# Mutating a nanobody against a bacterial HEPN domain protein

The target is a bacterial HEPN domain-containing protein. The site is mostly helical, with a few loop residues, and mixes hydrophobic side chains with charged ones. The binder is a nanobody of 124 residues.

Target sequence: MKTKSEHISFWVEQSIDDWKAVHTLFNGKNYLQSLFFAHLVVEKLCKSVWIKYNTENVPPRTHNLVFLLSSTPIKLAEEKSEFLLTLNRFQLEGRYPDYLTKIQNICTEEFASSIINSTNELRIWLLENLQ

Starting nanobody: DVQLVESGGGLVQPGGSLRLSCAASGFTSRNVILGWFRQAPGKEREFIGAILLLLDITYYAVSEKGRFTISRDNSKNTLYLQMNSLRPEDTAVYYCAAIVLGPESSPDGLNDYWGQGTLVTVSS

A model of the two together, with the target as the first chain:
């Protein structure tokens, strides 16, 4: 039977693997896919934080980053909340072709680099909240 | 409602400069990409550059060679395109466009909005 700490570690470890994928995909010029993994990194860290502050060890089955953190005592500055909404746009599972075409067109190298940098700031902040 | 209105187009001589404006309104948050596109006769629409308002980050198409500068008025939602050293091949209809990244208004949609365009003609 896994402890709460082991449940948290599982999600954190998965986010580390996804973070490596962000950089591999970016270096390969697969910018949209890189940002999909940036979303997954933050989602998994949000689930880790959710487990820390809730009695249950199984987080909600959702991709909604703002919702995950709303169930914790963590207070988000408006800028962080808005950035979580930006990252939600890169949750690509189940999106229709028209959506995927439009989101692909905005994923230039400079745009993706900027999102990745802001994602790293948020990632570090979330990890700090786990300690 | 989101509205985009371009202005400032016209006839200009080669080597001249022109500043286009895009009056943008109806956004509920700064989680928006505002950008410029152009479409020359017989060609596909071409991305010029954009600002992600949330992060205050300006970025340009890879092909952009530094003659065009995007800026905005912080006191108004007005996006500018400063075009310098204009050439006849810059003749096009210039469009302002917005992509809203904030709360999803359609479960699986990504809403984009387009102005009507403003014509720039670069000719002797």
């Amino acid at each position: 039977m896994k402890t709460k700490s082991e449940h948290i570690s599982f999600w954190v470890e998965q986010s580390i693997d996804d973070w490596k994928a962000v950089h591999t995909l970016f270096n390969g010029k697969n910018y949209l896919q890189s940002l999909f993994f940036a979303h997954l990194v933050v989602e998994k860290l949000c689930k880790s934080v959710w487990i820390k502050y809730n009695t249950e060890n199984v987080p909600p089955r959702t991709h909604n980053l703002v919702f995950l953190l709303s169930s914790t005592p963590i207070k988000l500055a408006e800028e962080k909340s808005e950035f979580l909404l930006t990252l939600n746009r890169f949750q690509l599972e189940g999106r229709y072709p028209d959506y995927l075409t439009k989101i692909q067109n905005i994923c230039t190298e400079e745009f993706a680099s900027s999102i990745i940098n802001s994602t790293n700031e948020l990632r570090i902040w979330l990890l700090e909240n786990l300690q | 409602d989101v509205q985009l209105v371009e202005s400032g187009g016209g006839l200009v001589q080669p080597g001249g400069s022109l500043r286009l404006s895009c009056a943008a309104s109806g956004f509920t948050s700064r989680n928006v990409i505002l950008g410029w596109f152009r479409q020359a006769p017989g060609k596909e629409r071409e991305f010029i550059g954009a600002i992600l308002l949330l992060l205050d980050i300006t970025y340009y198409a890879v092909s952009e060679k530094g003659r065009f500068t995007i800026s905005r008025d912080n006191s108004k939602n007005t996006l500018y395109l400063q075009m310098n050293s204009l050439r006849p091949e810059d003749t096009a209809v210039y469009y302002c466009a917005a992509i809203v990244l904030g709360p999803e208004s359609s479960p699986d949609g990504l809403n984009d909005y387009w102005g009507q365009g403003t014509l720039v003609t670069v000719s002797s």

Every structure and every change in binding here is computed, not measured. Numbering runs sequentially along each chain and follows no antibody scheme. Each candidate adds a mutation to the current lead, which at first is the starting nanobody.

## Glu104Tyr

Glu104, in the binder's CDR3, lies against target Arg89 and forms salt bridges with it and with Arg95. Given Glu104Tyr, the candidate is expected to fall far short of the current lead in binding.

No reliable bound structure emerges, and the mutation is dropped. A neutral ring cannot replace a carboxylate between arginines, so lost charge pairing is the likely cause.

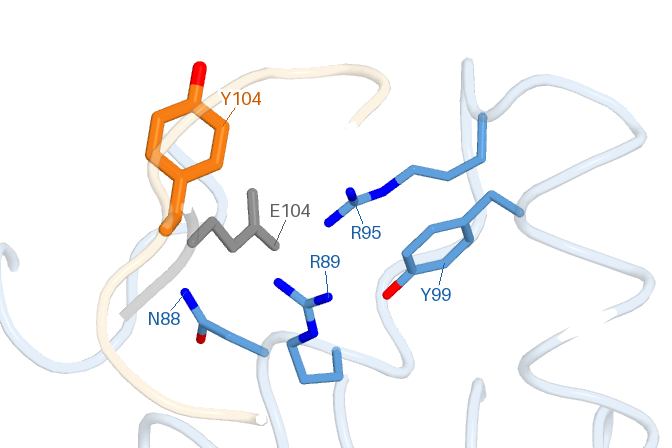
Glu104Tyr, with the old side chain in gray, the new one in orange, and target Asn88, Arg89, Arg95 and Tyr99 in blue. Here and below, any dashes link polar atoms that lie close in one sampled model; the discussion ignores those that don't recur across predictions.

## Leu55Phe

Binder Leu55, in CDR2, only grazes target Phe83, Ser114, Ile115 and Ser118. As long as Leu55Phe is included, the nanobody is predicted to bind much more weakly than the current lead.

The complex is too uncertain to inspect, but a light contact need not mean spare room, and the ring may fit poorly here. Leucine stays.

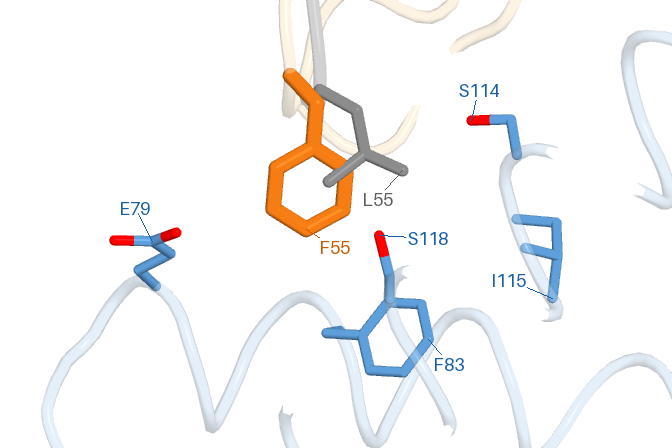
Leu55Phe beside target Glu79, Phe83, Ser114, Ile115 and Ser118.

## Ile33Phe

In the binder's CDR1, Ile33 rests on a hydrophobic patch formed by target Ile106 and Phe111. The Ile33Phe candidate shows sharply reduced predicted binding compared with the current lead.

It cannot be placed on the target with confidence and is set aside. Both side chains are hydrophobic, so I suspect the patch is particular about shape.

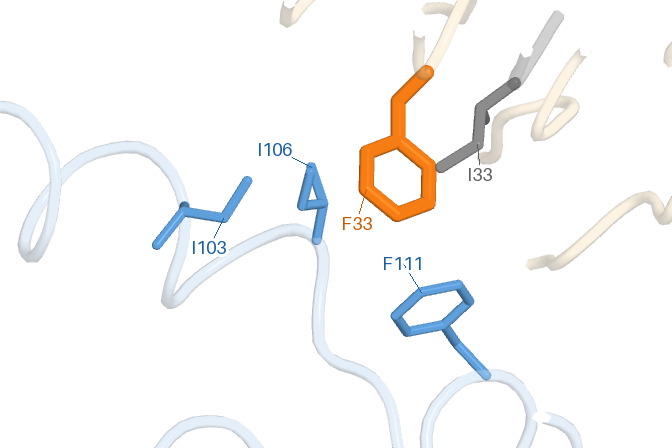
Ile33Phe with target Ile103, Ile106 and Phe111.

## Leu55Asn

Leu55Asn puts an amide where the binder's leucine brushes target Phe83, Ser114, Ile115 and Ser118. From the prediction, it seems that this candidate binds far less strongly than the current lead.

There is no trustworthy structure, and leucine again stays. Since a larger ring and a similarly sized polar group both fare badly, the position probably needs hydrophobicity and moderate size together.

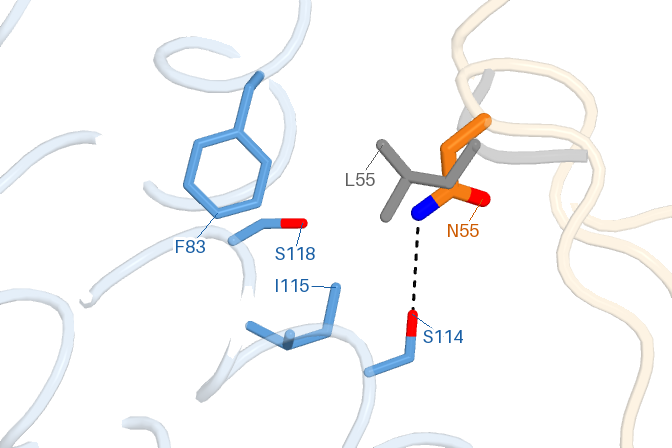
Leu55Asn near target Phe83, Ser114, Ile115 and Ser118.

## Thr58Glu

Binder Thr58, in CDR2, makes glancing contact with target Glu110. With the Thr58Glu substitution, modelled binding is looser than the current lead's.

The bound arrangement is uncertain, though repulsion between the new carboxylate and target Glu110 is a plausible cause. Threonine is retained.

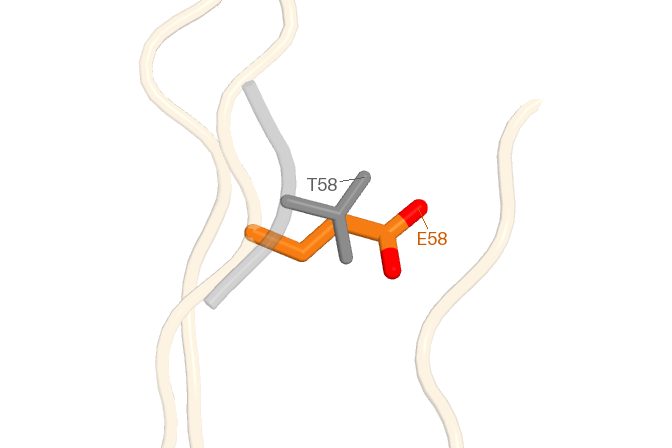
Thr58Glu, with no target residue close enough to be drawn.

## Gly102Met

Gly102, in the binder's CDR3, just reaches target Leu85 and Arg89. With Gly102Met, the nanobody appears in the calculation to bind much less tightly than the current lead.

No dependable complex results, so glycine stays. The loop may need backbone angles that suit glycine, or simply lack room for a side chain.

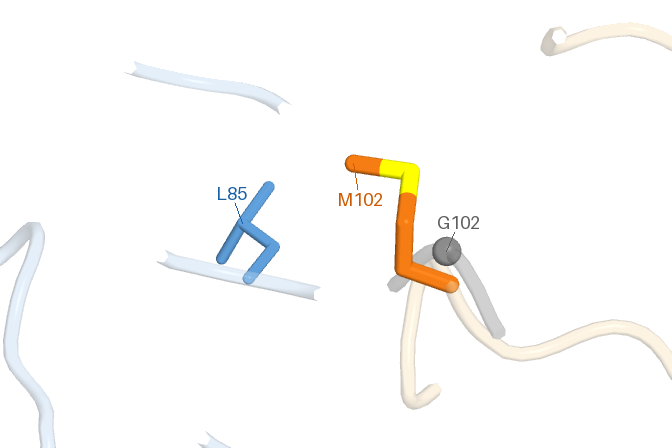
Gly102Met next to target Leu85.

## Leu52Val

Binder Leu52, in CDR2, lightly touches target Phe111 and Ile115. Given Leu52Val, the candidate is expected to bind far more weakly than the current lead.

Its placement is unresolved, and it is discarded. Valine has less reach and branches right beside the backbone, which might disturb how CDR2 sits.

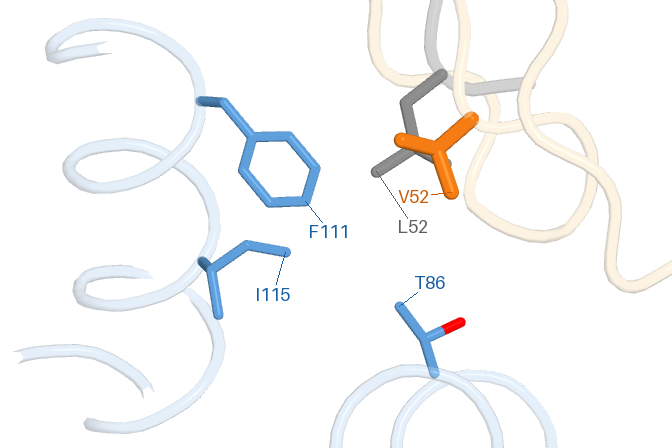
Leu52Val with target Thr86, Phe111 and Ile115.

## Asn111Glu

The binder's Asn111, in CDR3, has no persistent contact with the target. As long as Asn111Glu is included, the nanobody is predicted to outbind the current lead by a wide margin.

The glutamate finds no steady partner either, so contacts do not explain the gain. Extra negative charge may suit a loop that faces target Arg89, Arg95 and Lys102, but that is conjecture. This candidate becomes the current lead.

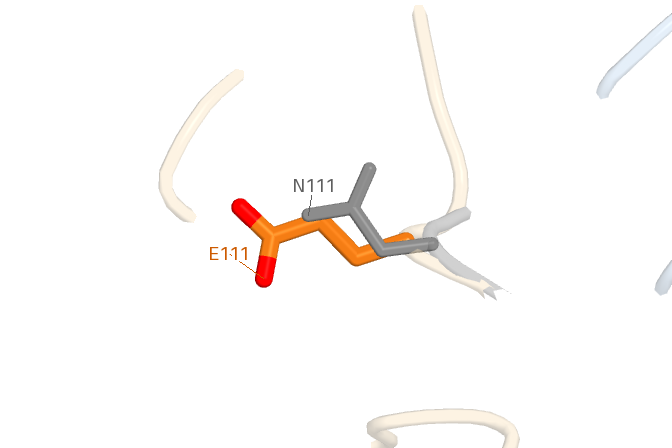
Asn111Glu, with no target residue near enough to be shown.

## Leu110Val

Binder Leu110, in CDR3, nestles among target Arg89, Tyr99, Lys102 and Ile103, and its backbone hydrogen bonds to that lysine. The Leu110Val candidate shows reduced computed binding relative to the current lead.

Valine keeps the same partners, and binder Ser29 even gains a hydrogen bond to target Glu82. Presumably the shorter side chain fills the space less well. Leucine stays.

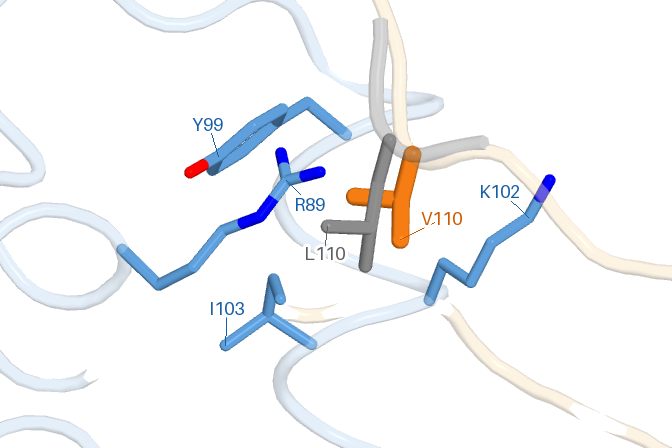
Leu110Val among target Arg89, Tyr99, Lys102 and Ile103.

## Ile33Leu

Ile33Leu moves the branch point of the binder side chain that lies on target Ile106 and Phe111. In the model, this candidate seems to bind less strongly than the current lead.

Leucine touches the same patch, but CDR3 contacts shift. The backbone of binder Gly102 gains a hydrogen bond to target Arg89, binder Pro103 meets target Leu85, and binder Pro107 loses its backbone hydrogen bond to target Arg95. Taken with Ile33Phe, this suggests a preference for the particular shape of isoleucine, which is retained.

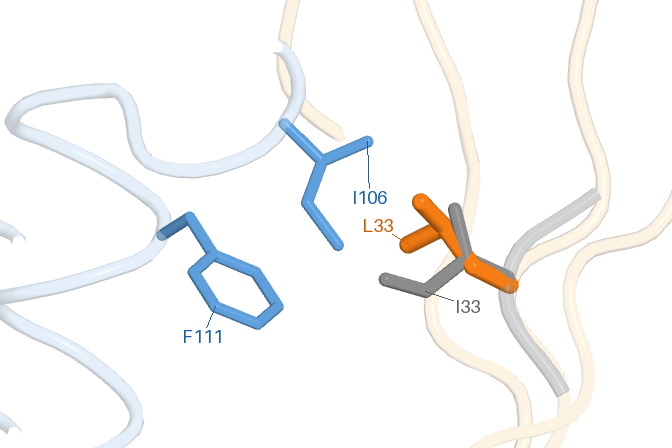
Ile33Leu against target Ile106 and Phe111.

## Val100Phe

Binder Val100, in CDR3, hydrogen bonds to target Arg89 through its backbone. For Val100Phe, the prediction is tighter binding than the current lead's.

Phenylalanine gives up that bond and only skims the arginine. Meanwhile the backbone of binder Gly102 bonds to target Arg89, and binder Pro103 settles against target Leu85. The ring may help indirectly by reseating the loop, although the same contacts appear with Ile33Leu and so cannot be the whole explanation. Val100Phe joins Asn111Glu in the current lead.

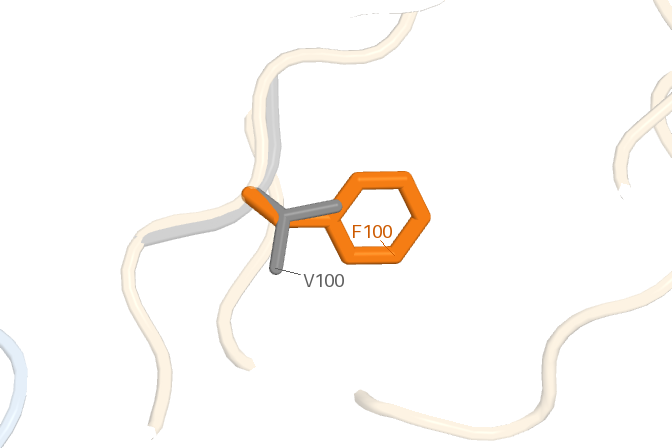
Val100Phe, with no target residue within drawing range.

## Leu54Lys

Leu54, in the binder's CDR2, leans on target Glu82 and Phe83. With Leu54Lys, the modelled nanobody appears to bind far less tightly than the current lead.

No convincing complex is found, and the mutation is dropped. Lysine could in principle pair with the glutamate, but losing hydrophobic contact with the ring probably costs more.

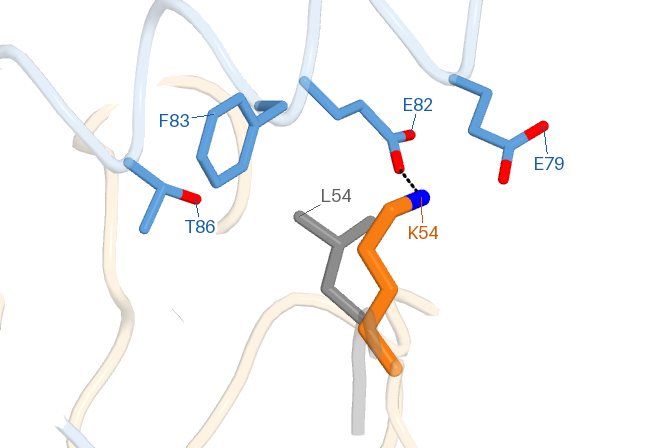
Leu54Lys near target Glu79, Glu82, Phe83 and Thr86.

## Leu52Phe

Leu52Phe places a ring where the binder's leucine makes marginal contact with target Phe111 and Ile115. Given this mutation, the candidate is expected to surpass the current lead in binding.

The ring sits firmly against target Thr86, Phe111 and Ile115, apparently filling space that leucine leaves open. Binder Leu55 also closes onto target Ser118, and the backbone of binder Pro103 gains a hydrogen bond to target Arg89. The mutation is carried forward with Val100Phe and Asn111Glu.

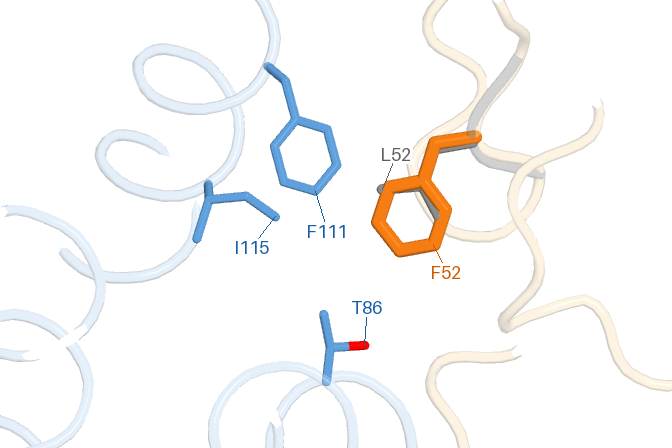
Leu52Phe with target Thr86, Phe111 and Ile115.

## Asp112Glu

Binder Asp112, in CDR3, lies along target Lys102 and forms a salt bridge with it. As long as Asp112Glu is included, the nanobody is predicted to underperform the current lead.

Glutamate preserves both interactions, but binder Tyr59 loses its hydrogen bond to the backbone of target Ile106. The extra methylene may nudge the whole nanobody, at a cost elsewhere in the interface. Aspartate stays.

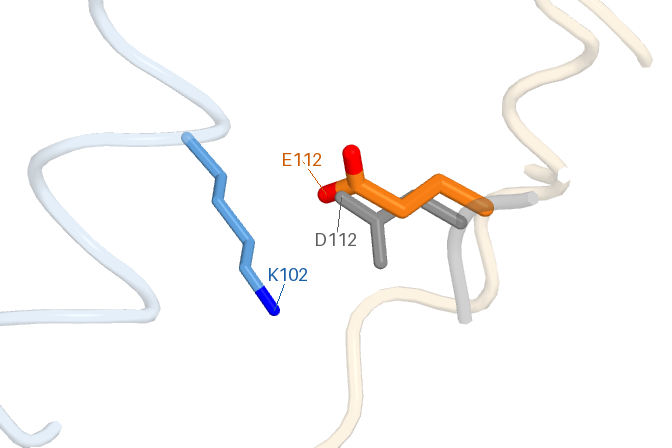
Asp112Glu beside target Lys102.

## Phe52Val

Phe52Val replaces the binder ring that rests on target Thr86, Phe111 and Ile115. This candidate shows greatly reduced predicted binding compared with the current lead.

As with Leu52Val, there is no reliable bound structure. Lost packing and an awkward branch near the backbone could both contribute. Phenylalanine is retained.

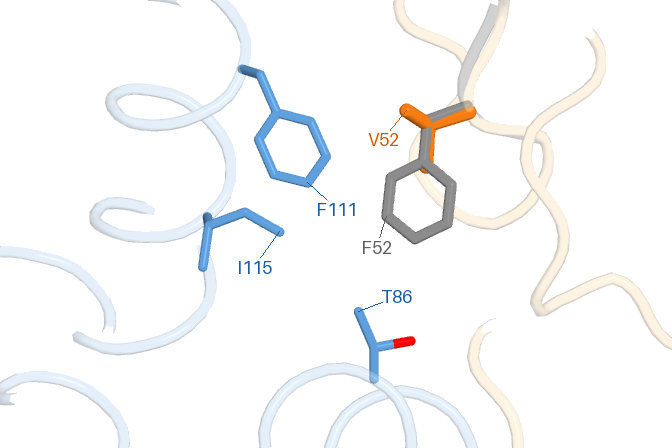
Phe52Val near target Thr86, Phe111 and Ile115.

## Tyr59Ile

Binder Tyr59, in CDR2, spreads across target Thr108, Glu110 and Phe111 and hydrogen bonds to the backbone of target Ile106. From the calculation, it seems that the Tyr59Ile candidate binds less strongly than the current lead.

Isoleucine still meets target Glu110 and Phe111 but loses Thr108 and the hydrogen bond. Binder Phe47 also leaves target Thr108, binder Leu55 loosens from target Phe83, and binder Tyr60 loses its backbone hydrogen bond to target Glu110. The tyrosine probably helps seat this whole side of the nanobody, and it stays.

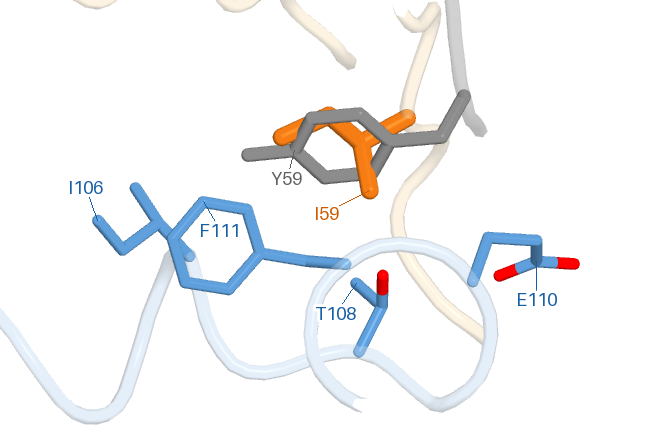
Tyr59Ile with target Ile106, Thr108, Glu110 and Phe111.

## Phe52Ser

Phe52Ser puts a small polar group in place of the binder ring touching target Thr86, Phe111 and Ile115. For this mutation, computed binding is looser than the current lead's.

Serine makes no lasting target contact, and the surroundings rearrange. Binder Leu55 trades target Ser118 for Phe111 and Ile115. Target Glu82 gains a salt bridge with binder Arg30 but loses a hydrogen bond with binder Asn31, and the backbone bond from binder Tyr60 to target Glu110 disappears.

This partial compensation may be why serine costs less than valine, a difference that reach alone cannot explain. The mutation is not kept.

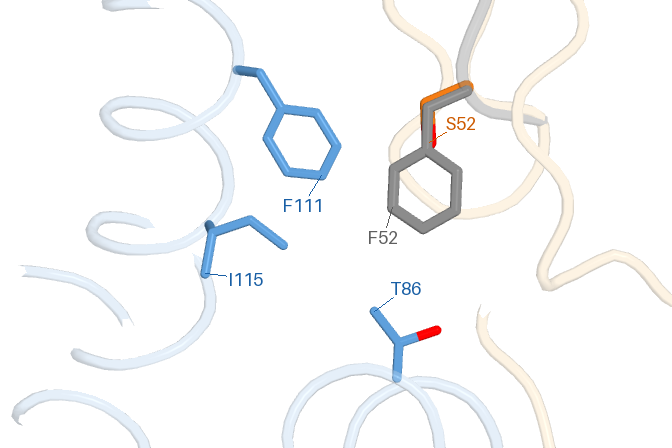
Phe52Ser near target Thr86, Phe111 and Ile115.

## The design with Leu52Phe, Val100Phe and Asn111Glu

The best design overall carries Leu52Phe, Val100Phe and Asn111Glu. It is predicted to bind far better than the starting nanobody, and its interface is modelled with confidence.

Final sequence: DVQLVESGGGLVQPGGSLRLSCAASGFTSRNVILGWFRQAPGKEREFIGAIFLLLDITYYAVSEKGRFTISRDNSKNTLYLQMNSLRPEDTAVYYCAAIFLGPESSPDGLEDYWGQGTLVTVSS

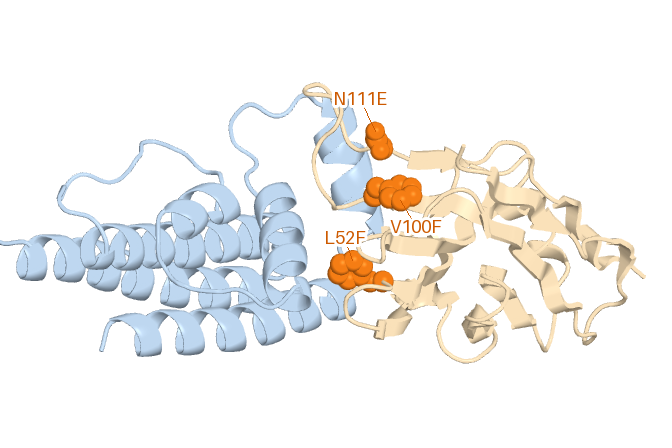
The final complex, with the target in pale blue, the binder in pale orange, and the side chains from Leu52Phe, Val100Phe and Asn111Glu as orange spheres.

## What this target wants from a binder

The predictions favor closely fitted hydrophobic side chains over target Phe83, Ile106, Phe111 and Ile115. On the binder, that means isoleucine at 33, phenylalanine at 52, leucines at 54 and 55, and tyrosine at 59, which offers both a ring and a hydrogen bond. Binder Asn31 adds hydrogen bonds to target Glu82 and Thr86, though no mutation tests its importance.

Toward target Arg89, Arg95 and Lys102, they favor an acidic CDR3. Binder Glu104 and Asp112 make the salt bridges, Leu110 supplies the packing, and the backbone of Gly102 and Pro103 holds target Arg89. Binder Phe100 and Glu111 are favored despite having little or no direct contact, so positions just off the interface deserve attention too.

The predictions argue against replacing the binder's acid at 104 with a ring, adding bulk at 33, 55 or 102, putting lysine at 54 or asparagine at 55, placing an acid at 58, or shrinking 52, 59 or 110. Even conservative swaps such as Ile33Leu and Asp112Glu lower predicted binding while keeping their own target partners.